# Fitting a nanobody to ribosomal protein uL29

The target is large ribosomal subunit protein uL29 from Candidatus Terrybacteria. Its largely helical binding site mixes acidic and basic side chains with small nonpolar patches. The chemical problem is to cover those patches without stranding charged groups, which are costly to pull out of water.

Target sequence: MNTGLIMDIGDIRGKGDKELLSDLHDQREALRSARFELAAGRKKNIRAIREIRQTIAKMLTVLAERHRSA

Starting nanobody: QVQLQESGGGLVQAGGSLRLSCAKSGRTSLINAMGWFRQAPGKEREFVAAISLNDGSTNYADSVKGRFTILRDKGMNTAYLQMNSLEPEDTAVYYCAASVLNSLRADSFVFWGQGTQVTVSS

Here is the predicted structure of the unmutated complex.
């Protein structure tokens, strides 16, 4: 059940640029919060940090492809 | 920015019931799960319950199964924790939490509220 946690690249490609930029901002805020919790000693956030970073990387990849192809 | 605000905490006698509420506000479009944790004095924060905002599936700690129910209010950005058959051991600060992952794992929660005190007296 938990194996589908990271947004699939197909789902990301279905989003318009405005939505994707907004979603990227929200993912970056989530990453900031997770890193703050990790620095406060809540070590169990490491997996979540990795998963959020993967989502961000996918979003950046799609945005870069679109701006290069435009 | 995501903000979580708990309410509904207080003093209740053993065997009683209490309902906690958590409202999320701000930039919440990617919040996929909400949950509750608690921390008793001298103990580590422990997972209590979580609910998916996508499909309503739930996850409960064994210590609260059958007594606590997590609920969500579709379209209103609020999660609830209905706590029945309260025991003194349930005394803790209860924290609302949220995740951008579609996961009910305790380690997936990255946004936290300020907490609300629940005290169960004998």
């Amino acid at each position: 059940m938990n194996t589908g946690l990271i947004m699939d690249i197909g789902d990301i490609r279905g989003k318009g640029d405005k939505e994707l930029l907004s979603d990227l901002h929200d993912q970056r805020e989530a990453l900031r919060s997770a890193r703050f919790e990790l620095a406060a000693g809540r070590k169990k956030n490491i997996r979540a940090i990795r998963e959020i970073r993967q989502t961000i990387a996918k979003m950046l990849t799609v945005l870069a492809e679109r701006h290069r192809s435009a | 920015q995501v903000q979580l605000q708990e309410s509904g905490g207080g003093l209740v006698q053993a065997g009683g019931s209490l309902r906690l509420s958590c409202a999320k506000s701000g930039r919440t479009s990617l919040i996929n799960a909400m949950g509750w944790f608690r921390q008793a004095p001298g103990k580590e924060r422990e997972f209590v319950a979580a609910i998916s905002l996508n499909d309503g599936s739930t996850n409960y700690a064994d210590s609260v199964k059958g007594r606590f129910t997590i609920l969500r209010d579709k379209g209103m950005n609020t999660a609830y924790l209905q706590m029945n058959s309260l025991e003194p051991e349930d005394t803790a600060v209860y924290y609302c939490a949220a995740s951008v992952l579609n996961s009910l794992r305790a380690d997936s929660f990255v946004f936290w509220g300020q907490g609300t005190q629940v005290t169960v007296s004998s």

All structures and outcomes here are model predictions, not experimental results. Numbering runs sequentially along each chain, rather than by an antibody scheme. The nanobody reaches the target mainly through its CDR1 and CDR3 loops, and replacements are always in the nanobody.

## Trial 1

Applied to the starting design, L30→G in CDR1 with S108→K in CDR3 is predicted to disfavor binding. L30 lies against target D23, D26 and Q27, while S108 only grazes target A48. The variant has no reliable placement, so lost leucine packing cannot be separated from the effect of a long, charged lysine.

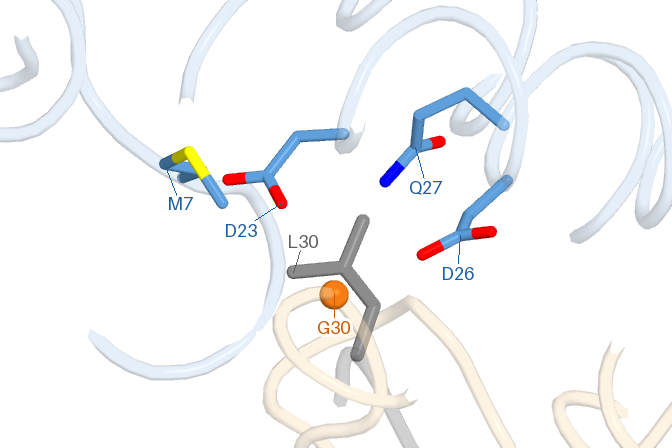
L30→G near target D23, D26 and Q27, with the old side chain gray, the new one orange and target residues blue. These views use one predicted model apiece and draw its polar contacts as dashes; the text counts only contacts that most of the models share.

## Trial 2

The predicted outcome of L30→G with N102→H in CDR3 is an improvement. G30 trades leucine's packing for a backbone hydrogen bond to target D26. N102 hardly reaches target L5, whereas H102 rests against target G4. Nanobody V100 and L101 also gain contacts with target Q27 and I52, respectively. Glycine is evidently tolerated here, which casts suspicion on the lysine in trial 1. Both replacements carry forward.

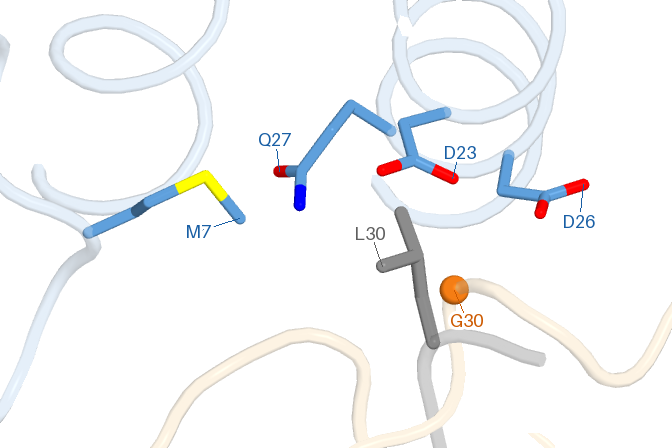
L30→G near target M7, D23, D26 and Q27.

## Trial 3

By the model's reckoning, the CDR3 variant R105→W with F111→R binds far more weakly than the best design so far. R105 forms a salt bridge with target E51 and lies against target R47, despite their like charges. F111 covers target E29, A30 and S33. No dependable pose remains, plausibly because tryptophan cannot pair with glutamate and arginine suits the alanine surface poorly.

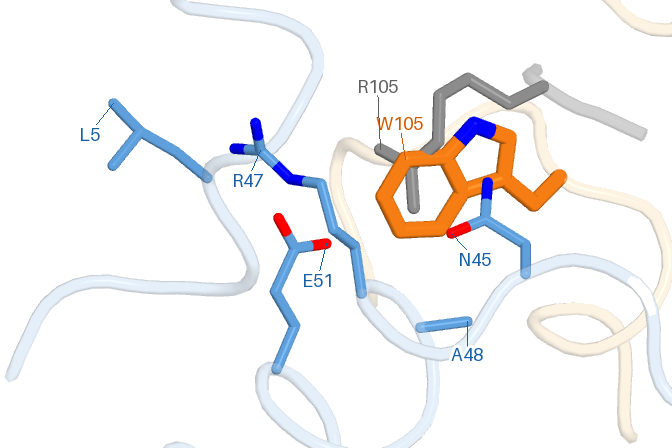
R105→W near target R47, A48 and E51.

## Trial 4

Versus the best design so far, R27→T in CDR1 with R105→H is probably the weaker binder. R27 hydrogen-bonds to target S22 and forms a salt bridge with target D26; T27 keeps only the packing against target H25. H105, shorter than arginine and mostly uncharged, makes no lasting contact. A new hydrogen bond from nanobody S29 to target D23 apparently cannot offset these losses.

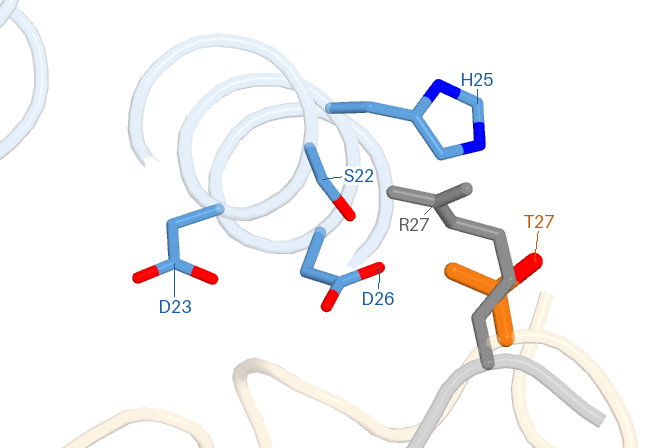
R27→T near target S22, H25 and D26.

## Trial 5

R105→D with V110→M is predicted to disfavor binding strongly. V110, in CDR3, sits against target A30, S33 and A34, with a backbone hydrogen bond to that serine. The variant finds no convincing pose. Aspartate may be repelled by target E51, while methionine's share is unknown.

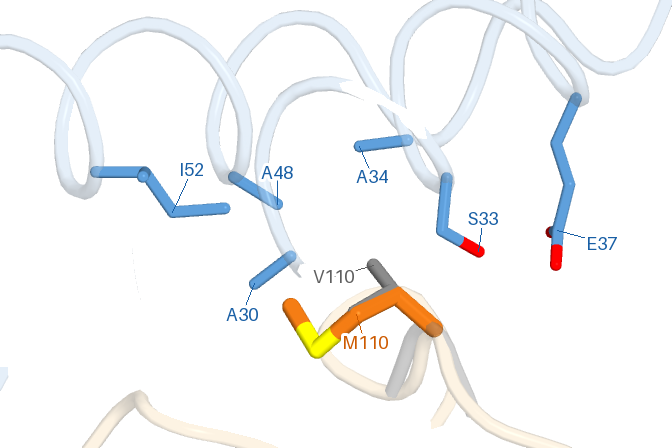
V110→M near target A30, S33 and A34.

## Trial 6

The modelled outcome of R105→T with F109→W is a large loss. F109, in CDR3, hydrogen-bonds to target R42 through its backbone, and the variant cannot be placed reliably. Tryptophan could in principle keep that bond, but threonine cannot supply the salt bridge to target E51.

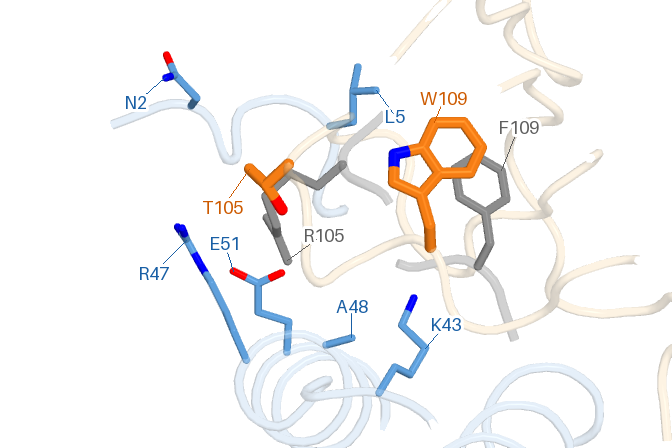
R105→T and F109→W near target K43, R47 and E51.

## Trial 7

The model rates S29→R with R105→L a much weaker binder than the best design so far. S29, in CDR1, only brushes target S22, D23 and D26. Arginine might seem suited to those acids, yet no credible pose emerges. Leucine removes the charge facing target E51, so either replacement could be responsible.

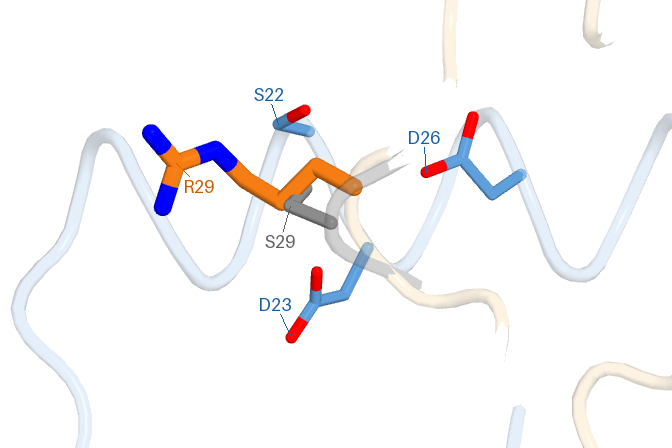
S29→R near target S22, D23 and D26.

## Trial 8

Against the best design so far, S29→T with L101→H is probably much the weaker binder. L101, in CDR3, nestles against target A48, E51 and I52, while S29 makes only glancing contact. The variant lacks a trustworthy pose. A polar ring on this largely nonpolar patch is the likelier cause, though threonine is not cleared.

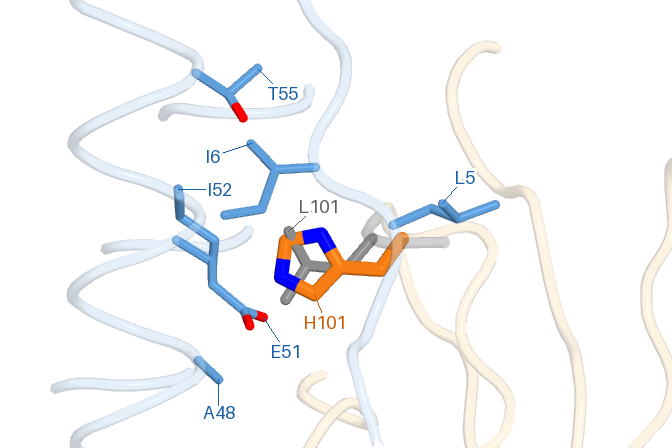
L101→H near target A48, E51 and I52.

## Trial 9

R27→H with N32→L, both in CDR1, is predicted to favor binding. H27 gives up arginine's salt bridge but hydrogen-bonds to target S22 and D26 and still touches target H25. N32 has no steady partner, whereas L32 meets target M7, a natural nonpolar match. Nanobody S29 and G30 gain hydrogen bonds to target D23, and nanobody L101 reaches target I6. The credit cannot be divided, and both replacements carry forward.

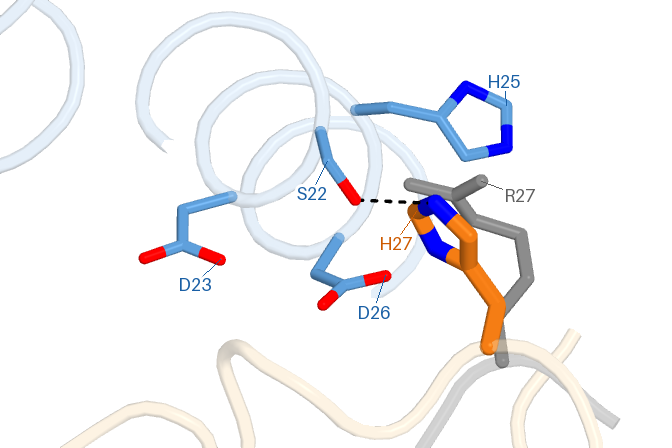
R27→H near target S22, H25 and D26.

## Trial 10

The computed outcome of S103→N with S108→N, both in CDR3, is a large loss. S103 lies against target L5, and their backbones share a hydrogen bond. N103 loses that bond and only skims target G4 and L5. N108, like the serine, hardly touches the target. The larger side chain at 103 may hold the backbones apart.

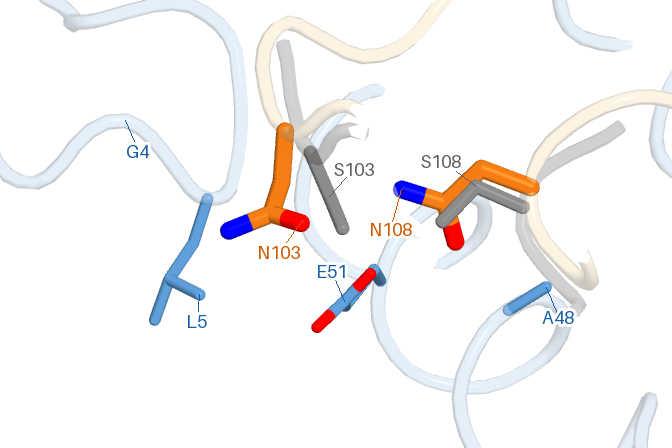
S103→N and S108→N near target G4, L5, A48 and E51.

## Trial 11

By the model's reckoning, V100→A with F111→L binds far more weakly than the best design so far. V100, in CDR3, contacts target D26, Q27, A30 and I52; alanine retains only the backbone hydrogen bond to target Q27. L111 keeps target A30 and reaches S33 but leaves E29. Nanobody H27 also loses target D26. Smaller side chains probably leave the interface underfilled, despite new backbone hydrogen bonds elsewhere.

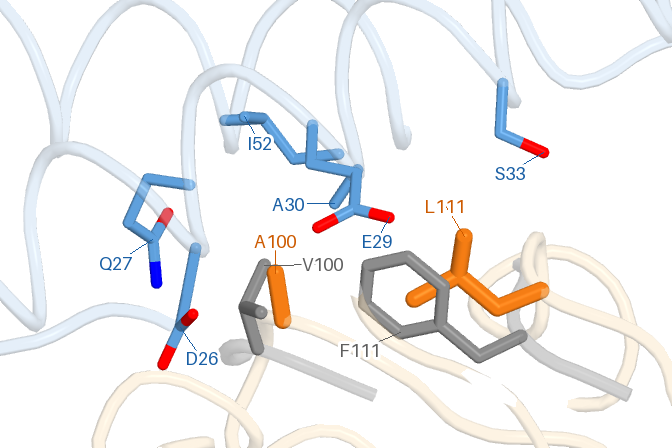
V100→A and F111→L near target Q27, E29, A30 and I52.

## Trial 12

Versus the best design so far, G30→S with D107→G is probably an equally good binder. G30 hydrogen-bonds through its backbone to target D23 and D26; S30 touches the first and bonds to the second. In CDR3, G107 loses aspartate's packing against target N45. Nanobody framework residue R45 gains a salt bridge to target E37, while backbone bonds to target Q27 and L5 disappear. These changes may cancel, and neither replacement is kept.

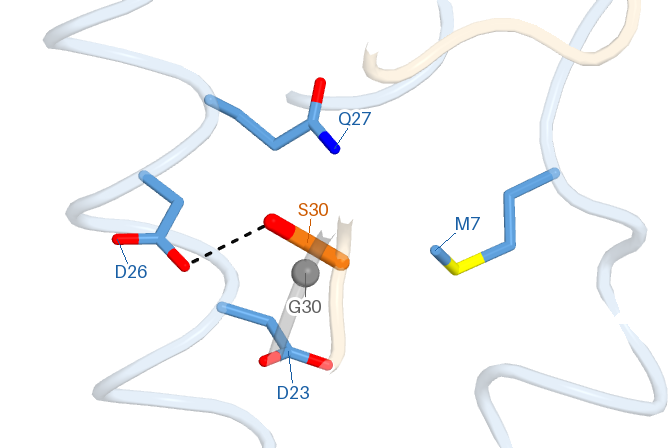
G30→S near target D23, D26 and Q27.

## Trial 13

D107→N with V110→Y is predicted to favor binding. N107 keeps the contact with target N45 and adds a hydrogen bond to the backbone of target K44, something an amide can donate and a carboxylate cannot. Y110 loses valine's backbone bond to target S33 but spreads across target A30, S33, A34 and E37 and hydrogen-bonds to target N45. Nanobody H27 shifts from target D26 toward E19 and D23. Either replacement may contribute, and both carry forward.

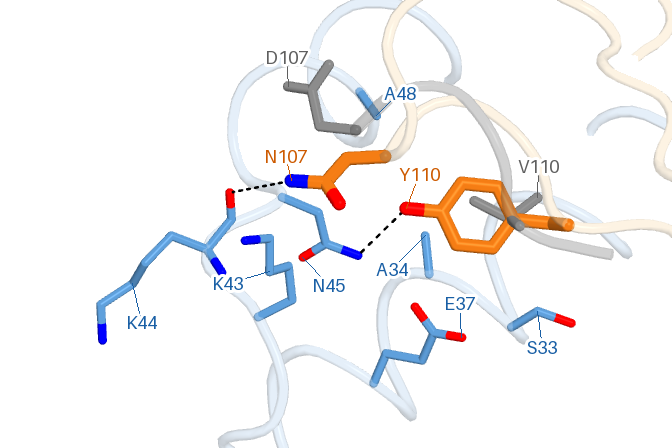
V110→Y and D107→N near target A34, E37, K44 and N45.

## Trial 14

The predicted outcome of S29→R with L32→F is a large loss. S29 now hydrogen-bonds to target E19 and D23, and L32 rests on target M7. The variant has no reliable pose. Both new side chains are bulkier, so crowding is plausible even where the charge looks suitable.

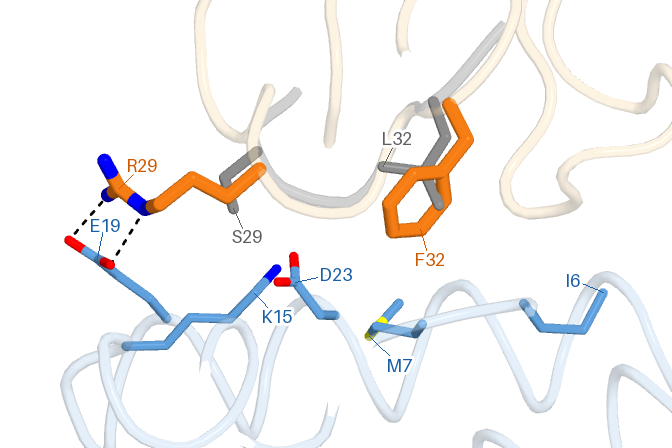
S29→R and L32→F near target M7, E19 and D23.

## Trial 15

The model judges L101→W with F111→W a far weaker binder than the best design so far. L101 fits among target I6, A48, E51 and I52, while F111 covers target D26, E29 and A30. No convincing placement survives, suggesting that at least one site cannot accommodate tryptophan.

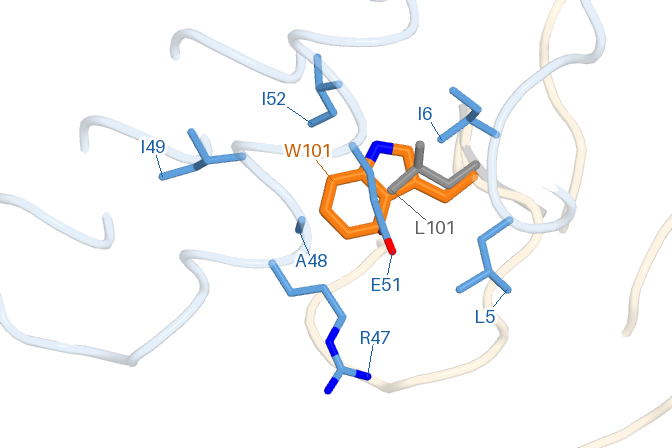
L101→W near target I6, A48, E51 and I52, with the variant laid onto the earlier design's pose.

## Trial 16

Compared with the best design so far, L101→V with R105→L is probably much the weaker binder. The pose is again uncertain. Valine may be too short to span target I6 and I52 as leucine does, but the simultaneous removal of the salt bridge to target E51 obscures its effect.

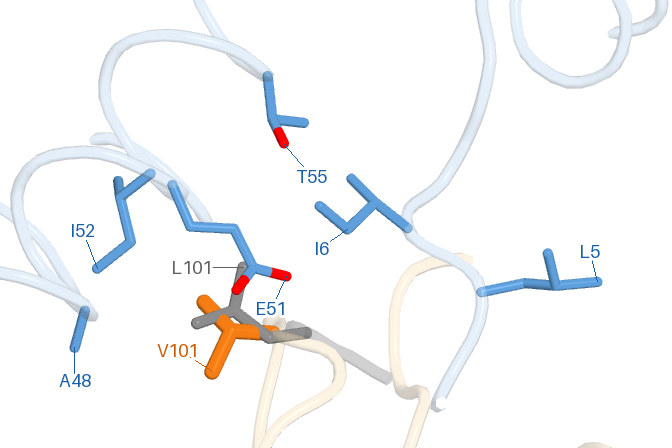
L101→V near target I6, A48 and I52.

## Trial 17

Y110→W with F111→Y is predicted to disfavor binding strongly. The variant cannot be placed with confidence. Tryptophan changes the ring and removes the hydroxyl at the position bonding to target N45, while tyrosine adds a hydroxyl near target D26, E29 and A30. The contacts do not show which matters.

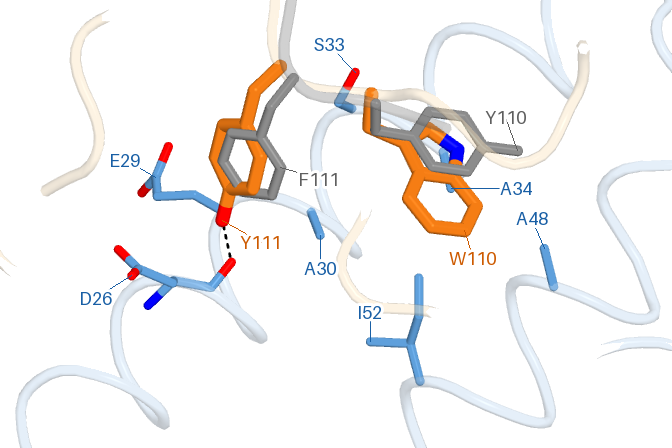
Y110→W and F111→Y near target E29, A30, S33 and A34.

## Trial 18

The modelled outcome of N107→S with Y110→I is a large loss. No dependable pose is found. Serine may fall short of the target K44 backbone, and isoleucine offers neither tyrosine's reach to target E37 nor its hydrogen bond to target N45.

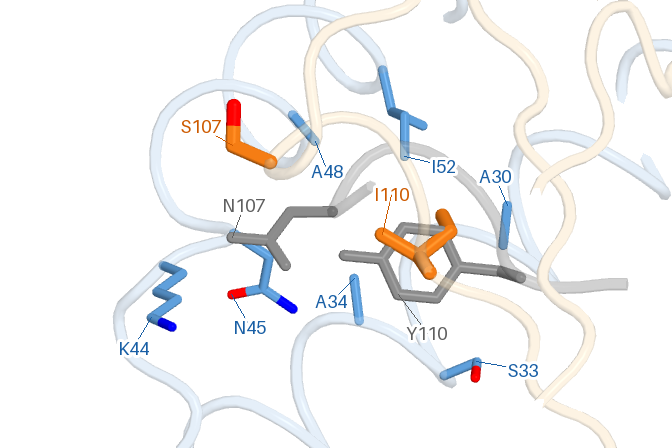
Y110→I and N107→S near target A34, K44 and N45.

## Trial 19

By the model's reckoning, R105→D with Y110→A binds far more weakly than the best design so far. D105 holds no steady contact where arginine paired with target E51. A110 retains only target A30 from tyrosine's broad footprint, and nanobody H27 loses target E19. The lost charge pairing and lost packing probably both count.

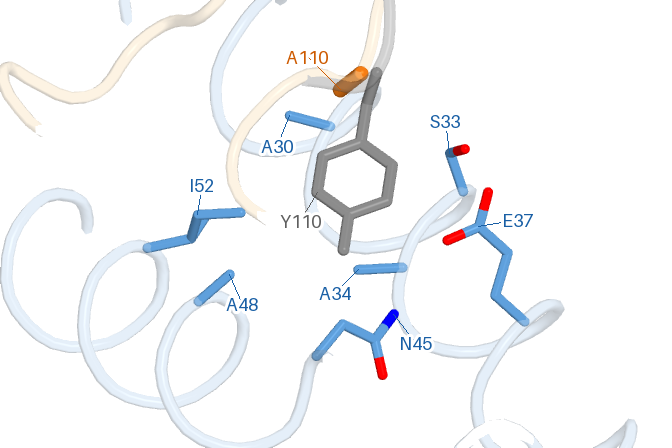
Y110→A near target A30, A34, E37 and N45.

## The final design

The best design overall comes from trial 13 and carries R27→H, L30→G, N32→L, N102→H, D107→N and V110→Y. It is predicted to bind far better than the start, with a confidently modelled interface.

Final nanobody: QVQLQESGGGLVQAGGSLRLSCAKSGHTSGILAMGWFRQAPGKEREFVAAISLNDGSTNYADSVKGRFTILRDKGMNTAYLQMNSLEPEDTAVYYCAASVLHSLRANSFYFWGQGTQVTVSS

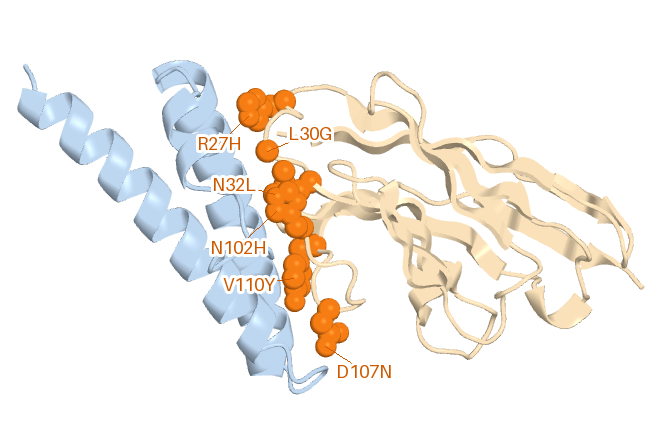
The whole final complex, with the target pale blue, the nanobody pale orange and side chains that differ from the start as orange spheres.

## What this target wants

Because replacements came in pairs, preferences at single positions remain inferences. In CDR1, the predictions favor hydrogen bonding to target E19 and D23, supplied by histidine at 27, serine at 29 and the backbone of a small residue at 30. Leucine at 32 suits target M7.

In CDR3, they favor valine at 100 against target D26 and Q27, and leucine at 101 among target I6, A48 and I52. Histidine at 102 pairs its backbone with target L5, with serine retained at 103. Arginine at 105 pairs with target E51, and every variant lacking it is predicted to bind more weakly. Asparagine at 107 and tyrosine at 110 hydrogen-bond to target K44 and N45, respectively, while that tyrosine and phenylalanine at 111 cover the helix around target A30.

The predictions argue against removing the charge at 105, enlarging 29, 103 or 108, shrinking 100 or 110, and changing the shape of 101 or 111. Extra bulk or an opposite charge is not enough: the favored side chains match both the space and the chemistry available.